The target is a DUF956 family protein from Weissella.

Target sequence: MIMAQALNSKILLSGNANAMMSPVNIQQGKMYYGDRGMEFRANTRGGYIQIPWKSVKSVSMEIILKFYYRGFFVTTTDGKTFEFVGGKAKQAVNVFRDHLKPEQIMRRKGVMERKRK

Starting nanobody, numbered sequentially along the chain: QVKLEESGGGLVQAGGSLRLSCAASGRTSSILPMGWFRQTPGKERELVAAIAWDDGSTHYADSVKGRFTISRDNAKSTVYLQMNSLKPEDTAVYYCAAVTLLKPDLYWGPGTQVTVSS

Here is the predicted structure of the unmutated complex.
């Protein structure tokens, strides 16, 4: 197995997260946020997703129960979208603000806010 | 995956207090926030209070701020709602709810009746 090169030389924040690859493929792991981007490492089988800050088109934060940051969606400049749940999403907003423009950071309606009656 | 059971409801006079409990069982390690909703007949469920499982941060509906307190005991997988200075308009079925890491939808308990008489 060939280990991927580390994306970041300095880690600013990390936390347990799931990558929601499909309704039937949820990968548990850890999210790392650093000087060069964000990196998801799966707990099993060495899977990883590396997203440099330069490759981020937008992040969309998912807030539920009017206060709780559940996670976020990342859209990359090549059009791919990744969904991460957990990963210290509330704290991650501060890292996003340090590396992304304000218009790249969006808010997504939570479950209780999406549809009423 | 997660089962919620409320207790502590009942009949109380206005100005009185009640403490609700909600015990979670099953895959409780995946719980993110938990909270309380309430519902009167013919109306939608209303969020009353919620607490984050990880850092204990809280959120309250304006109608209950200063009167209700949500708390948690992670070791017992239980949340509590202390309801003080109860008013007749607090009369409702109170439901415990949880959100987990694996699914975005809410898990619900069966509910417990709270009745506040004047």
């Amino acid at each position: 197995m060939i280990m991927a090169q580390a994306l970041n030389s300095k880690i600013l924040l990390s936390g347990n997260a799931n990558a929601m690859m499909s309704p039937v493929n949820i990968q548990q792991g850890k999210m790392y946020y650093g000087d060069r981007g964000m990196e998801f490492r799966a707990n099993t089988r060495g899977g990883y997703i590396q997203i440099p800050w330069k490759s981020v088109k937008s992040v969309s934060m998912e807030i539920i129960l009017k206060f709780y940051y559940r996670g976020f969606f990342v859209t990359t400049t090549d059009g791919k979208t990744f969904e991460f749940v957990g990963g210290k999403a509330k704290q991650a907003v501060n890292v996003f603000r340090d590396h992304l423009k304000p218009e790249q950071i969006m808010r997504r309606k939570g479950v209780m806010e999406r549809k009423r009656k | 995956q997660v089962k919620l059971e409320e207790s502590g409801g009942g009949l109380v006079q206005a100005g009185g207090s009640l403490r609700l409990s909600c015990a979670a069982s099953g895959r409780t390690s995946s719980i993110l926030p938990m909270g309380w909703f309430r519902q009167t007949p013919g109306k939608e469920r209303e969020l009353v209070a919620a607490i984050a499982w990880d850092d204990g941060s809280t959120h309250y509906a304006d109608s209950v701020k200063g009167r209700f307190t949500i708390s948690r005991d992670n070791a017992k997988s239980t949340v509590y709602l202390q309801m003080n200075s109860l008013k007749p308009e607090d009369t409702a079925v109170y439901y415990c709810a949880a959100v987990t890491l694996l699914k975005p939808d809410l898990y619900w308990g069966p509910g417990t009746q709270v009745t506040v008489s004047s």

All structures and binding outcomes here come from a computer model's assessment of the interface, not from measurement.

Is P33W/V99F/P104W a good or bad idea for binding?

Bad idea; predicted binding drops, so the starting nanobody remains the parent sequence. Binder positions 33 and 99 both give up the target's Ile64, with Trp33 picking up Phe67 and Phe99 moving onto Tyr68, Arg70, Val85 and Met112. Trp104 meets the target's Met20 and Arg70. The nanobody shifts and loses some contacts with target Leu65 and Lys66, suggesting that the original fit cannot accommodate all three large rings.

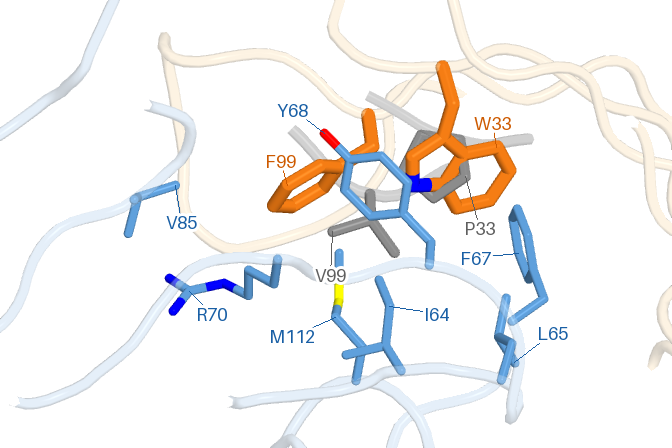
P33W and V99F, with old side chains gray, new ones orange, and target residues including Ile64, Leu65 and Tyr68 blue. Only one of the repeated predictions is pictured each time, with dashes for its possible hydrogen bonds; the text follows the consensus of the predictions, so the two can differ.

Would L101I help or hurt the interaction with the target?

Help, the model predicts, and L101I joins the parent sequence. In the binder's CDR3 loop, Leu101 rests on the target's Val85, whereas Ile101 lies against Asn18. Binder residues 100 and 101 gain backbone hydrogen bonds to target Arg70, and Pro104 settles against that arginine. Branching closer to the backbone may seat the loop better.

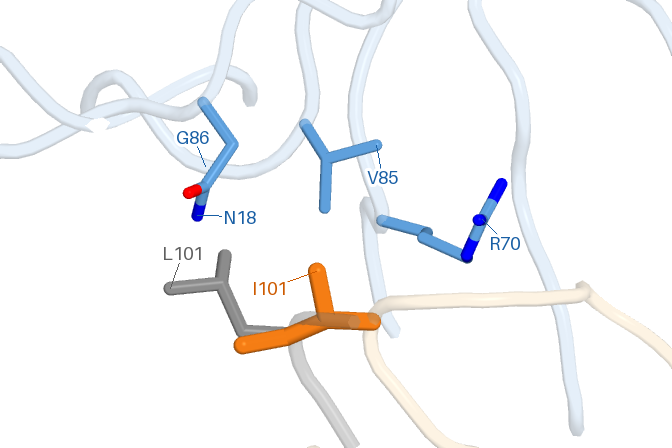
L101I beside target Asn18, Arg70 and Val85.

If we swap in L106I, does the binder hold onto the target any differently?

Yes, its predicted hold is far weaker. The parent's Leu106 only grazes the target's Leu65 and Met112. Ile106 presses against Met112, but elsewhere in CDR3, Pro104 comes away from target Arg70. Here the same change in branching may unsettle the loop.

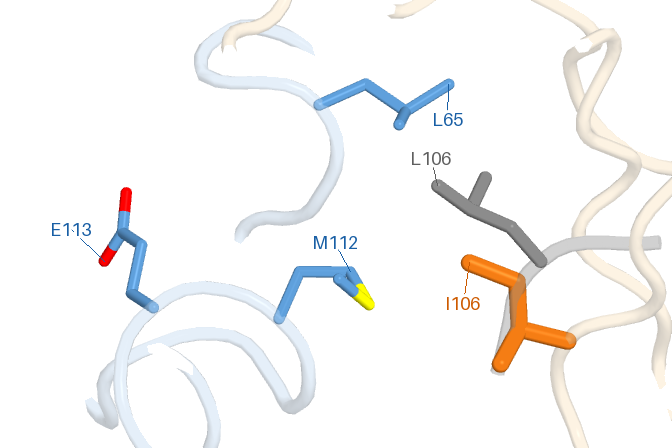
L106I near target Leu65, Met112 and Glu113.

How about K103R/P104S: good idea or bad?

Neither, really. Computed binding holds steady, and the parent sequence stays. Binder position 103 just brushes the target's Arg70 as either lysine or arginine. Ser104 keeps proline's contact with Arg70 and adds a hydrogen bond to target Glu62, which may only repay the cost of shedding water.

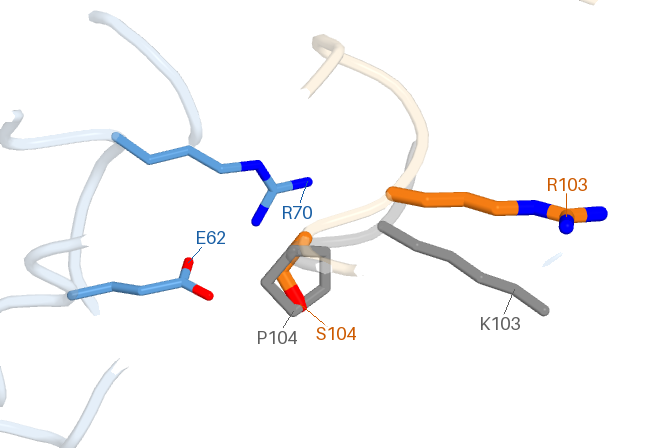
K103R/P104S with target Glu62 and Arg70.

Does V99I help or hurt?

It hurts predicted binding. Both valine and isoleucine at this CDR3 position sit against the target's Ile64, so the contacts do not explain the drop. There may be little room for an extra carbon.

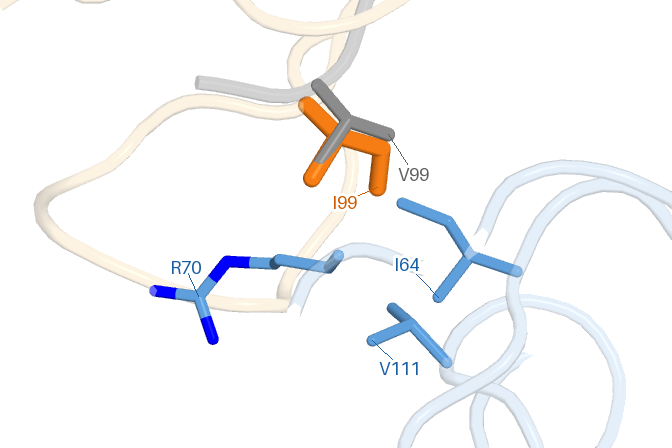
V99I near target Ile64, Arg70 and Val111.

Does the M34F/V99I design hold on any differently?

Yes, it loses hold in the model. Position 34 in CDR1 hardly reaches the target's Leu65 before or after, while Ile99 now touches Leu65 as well as Ile64. The binder's Asp54 gains a hydrogen bond to target Tyr68, but Thr100 loses its backbone bond to target Arg70. Since V99I also fares worse alone, M34F need not be the cause.

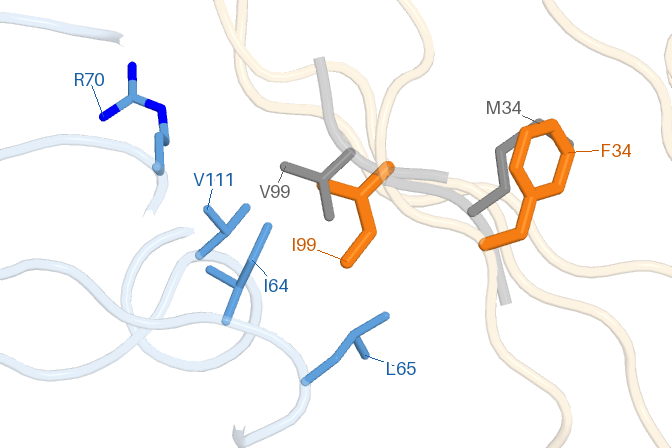
M34F/V99I with target Ile64, Leu65 and Arg70.

Is P33G a good or bad idea?

Bad idea; predicted binding falls sharply. Pro33 in CDR1 nestles against the target's Ile64, Leu65 and Tyr68, and with glycine there the model cannot place the binder reliably. Losing the side chain while freeing the backbone probably leaves this hydrophobic patch poorly covered.

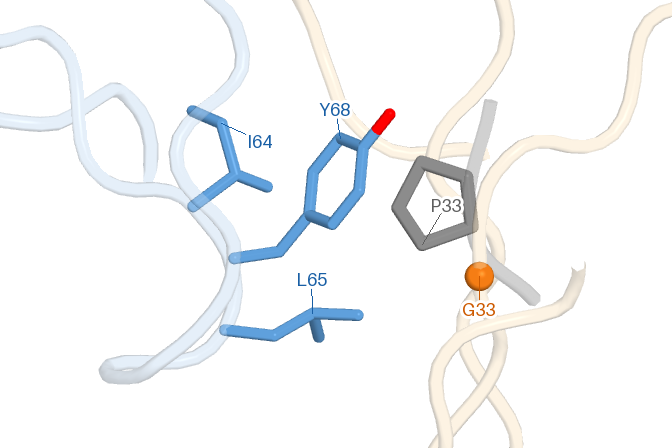
P33G beside target Ile64, Leu65 and Tyr68.

Would L32D/P33A/I101F help or hurt the interaction?

Hurt, and badly, by prediction. In CDR1, Asp32 keeps the target's Tyr68 but loses Arg70 despite their opposite charges, and Ala33 retains only Tyr68. In CDR3, Phe101 merely skims the surface, without isoleucine's contact with target Asn18 or the backbone bond to Arg70. Loosening around Arg70 is a plausible cause, though no single mutation can be blamed.

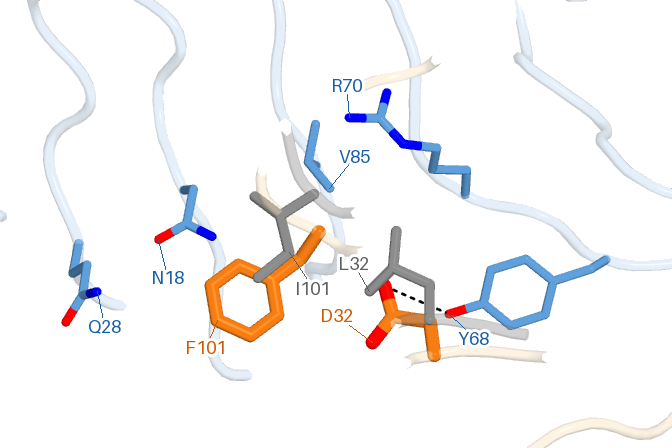
L32D and I101F among target Asn18, Tyr68, Arg70 and Val85.

If we swap in D54I/L102M/P104E, does the grip change?

Yes, the modelled grip weakens. Ile54 in CDR2 loses a faint contact with the target's Tyr68, and Met102 stays as peripheral as leucine. Glu104 trades proline's contact with target Arg70 for salt bridges to Arg108 and Arg114, but also lies against the target's Glu62. Repulsion between the two acids may outweigh the new bridges.

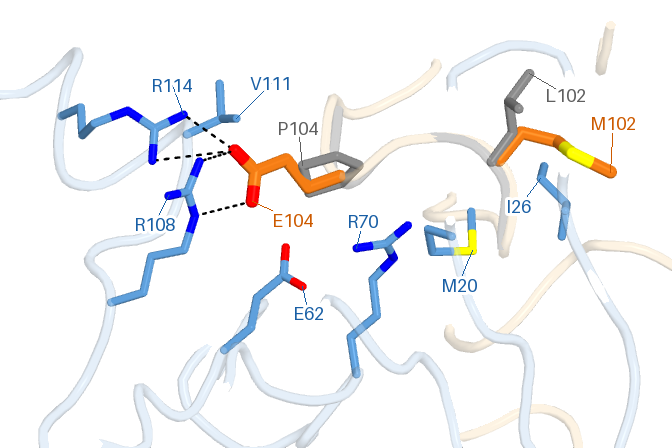
L102M and P104E with target Glu62, Arg70, Arg108 and Arg114.

And P33A/W53L/K103S, good idea or bad?

Good idea; predicted affinity rises, and this design becomes the parent sequence. Ala33 keeps the target's Tyr68 while giving up Ile64 and Leu65. Position 53 in CDR2 has no lasting contact either way, and position 103 still only brushes target Arg70. These contacts do not account for the gain, but they show that alanine is tolerated at 33 in this company.

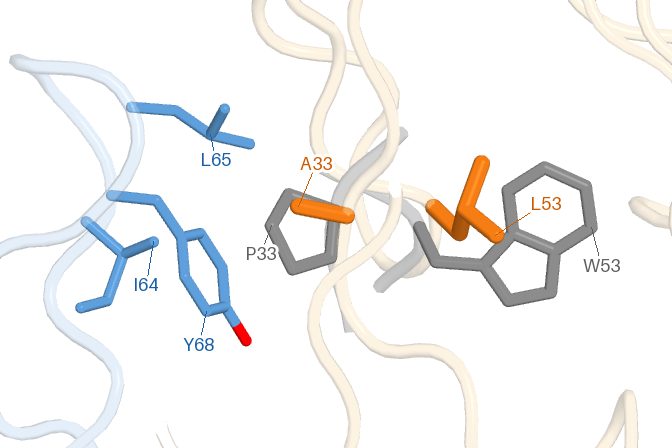
P33A and W53L with target Ile64, Leu65 and Tyr68.

Would L106A help or hurt?

Hurt, with a large computed loss. In this parent sequence, Leu106 leans on the target's Leu65, whereas alanine manages only a glancing touch on Val111. The binder's Leu47 also loses Leu65, and its His59 leaves target Lys66. Leucine's reach may therefore support the fit beyond its own contact.

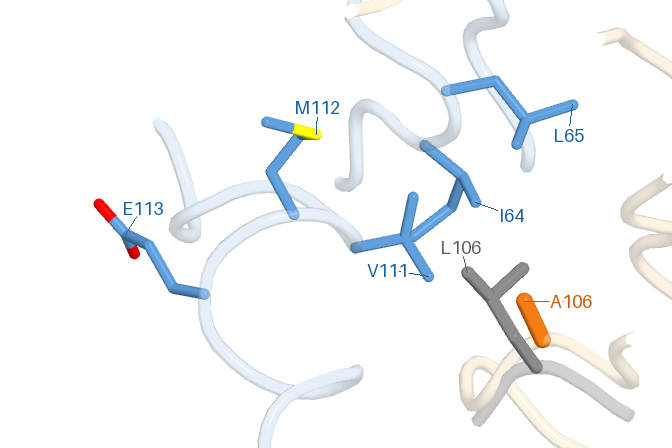
L106A near target Leu65, Val111 and Met112.

With A50P/I101V/S103Y swapped in, does the binder hold on differently?

Yes, it is expected to hold far less well. Pro50 in CDR2 keeps alanine's contacts with the target's Leu65 and Phe67. Val101 retains target Asn18 and Arg70 and adds Met20 and Val85, while Tyr103 remains marginal. Elsewhere, binder His59 and Pro104 lose target Lys66 and Glu62, respectively. Proline might strain the backbone, but the three effects cannot be separated.

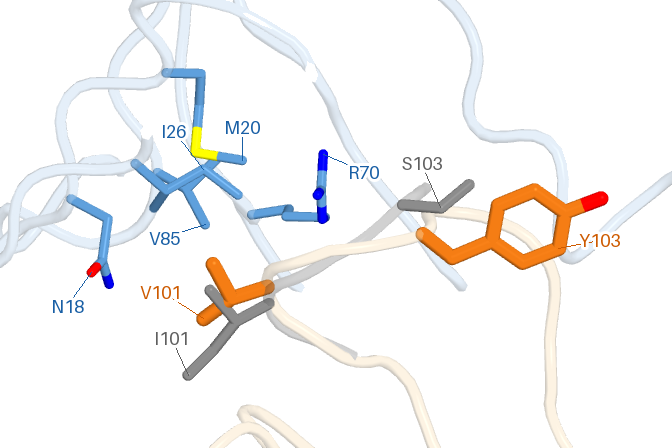
I101V and S103Y near target Asn18, Met20, Arg70 and Val85.

Is S30I/H59W a good or bad idea for binding?

Good idea; modelled affinity rises, and both mutations enter the parent sequence. Position 30 in CDR1 makes no stable contact with either side chain. Trp59 in CDR2 lies against the target's Lys66 and Phe67, as histidine does. Its broader ring may cover the lysine's carbon chain and the aromatic neighbour better, although H59W is not tested alone.

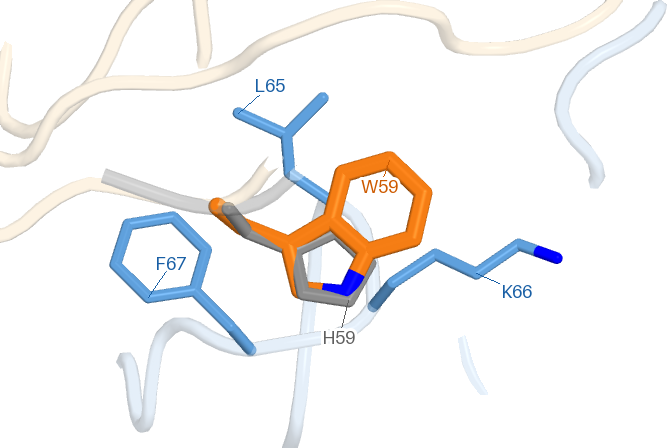
H59W beside target Leu65, Lys66 and Phe67.

Does T100Y help or hurt the interaction?

It hurts greatly in the prediction. This CDR3 position keeps its backbone hydrogen bond to the target's Arg70, and binder Phe37 and Val99 even gain contacts with target Met112 and Leu65, respectively. The contacts leave the loss unexplained; perhaps compact, branched threonine better supports the loop's shape.

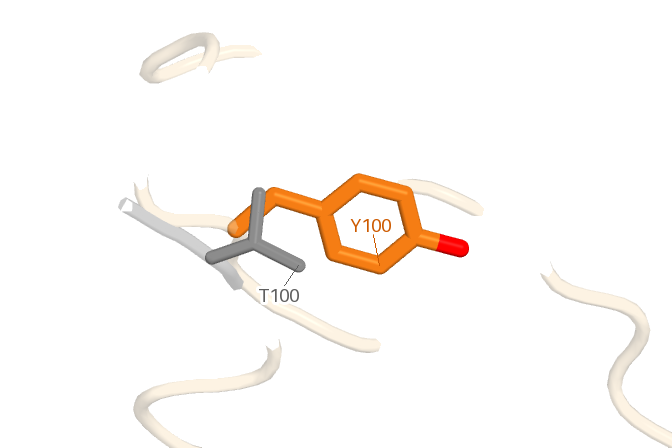
T100Y, with no target residue near enough to draw.

If we swap in A33P/I101F/S103K, is the hold any different?

Yes, the computed hold is much weaker. Restoring Pro33 recovers the target's Ile64 and Leu65, and Lys103 scarcely meets Arg70. Phe101 keeps target Asn18 and the backbone bond to Arg70, but binder Pro104 and Leu106 lose target Glu62 and Leu65, respectively. The ring may displace CDR3, though the two reversions could also contribute.

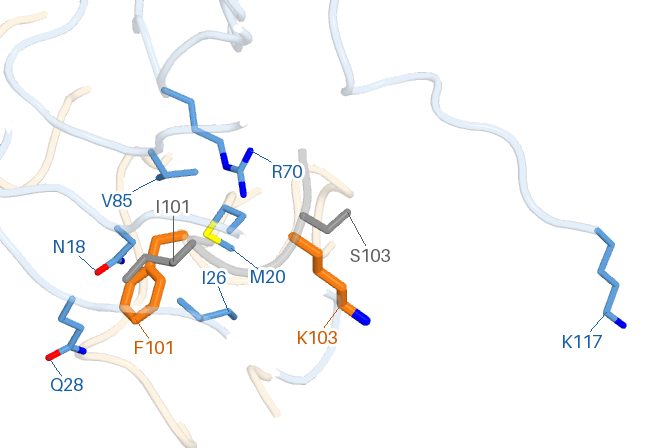
I101F and S103K among target Asn18, Met20, Arg70 and Val85.

What about L32Y/Y107N: good idea or bad?

Bad idea; predicted binding drops steeply. Tyr32 in CDR1 stays on the target's Tyr68 but exchanges Arg70 for Val85. Position 107 in CDR3 has no consistent target contact before or after. Either the lost Arg70 contact or a change within the nanobody could be responsible.

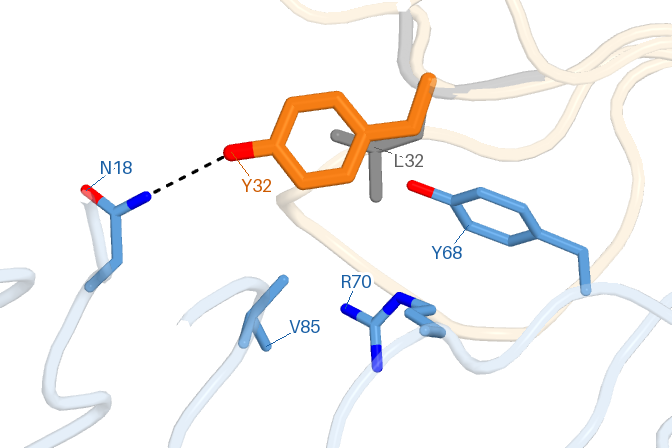
L32Y beside target Tyr68, Arg70 and Val85.

Which design comes out best overall?

The one carrying S30I/P33A/W53L/H59W/L101I/K103S, which has a confidently modelled interface and is predicted to bind far better than the starting nanobody.

Its sequence: QVKLEESGGGLVQAGGSLRLSCAASGRTSIILAMGWFRQTPGKERELVAAIALDDGSTWYADSVKGRFTISRDNAKSTVYLQMNSLKPEDTAVYYCAAVTILSPDLYWGPGTQVTVSS

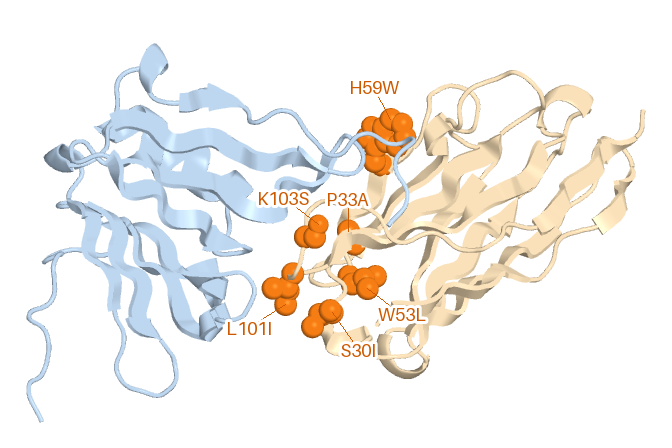
The whole final complex, with the target pale blue, the binder pale orange and the mutated side chains as orange spheres.

So what does this target want from a binder?

The predictions favor hydrophobic cover for the target's stretch from Ile64 to Tyr68. The binder supplies Val99 against Ile64; Phe37, Leu47, Ala50 and Leu106 around Leu65; a broad aromatic, Trp59, over Lys66 and Phe67; and Leu32, Ala33 and Ala52 against Tyr68. They also favor a CDR3 whose backbone hydrogen bonds to target Arg70 at Thr100 and Ile101, with the isoleucine against Asn18. Binder position 104 suits a small, uncharged proline or serine beside target Glu62.

Shape appears to matter more than bulk or added contacts. Single mutations in the binder argue against glycine at 33, isoleucine at 99, tyrosine at 100, and isoleucine or alanine at 106. With less certainty, because the mutations come in groups, the predictions also disfavor aspartate or tyrosine at 32, proline at 50, phenylalanine or valine at 101, glutamate at 104, and large rings at 33, 99 and 104 together.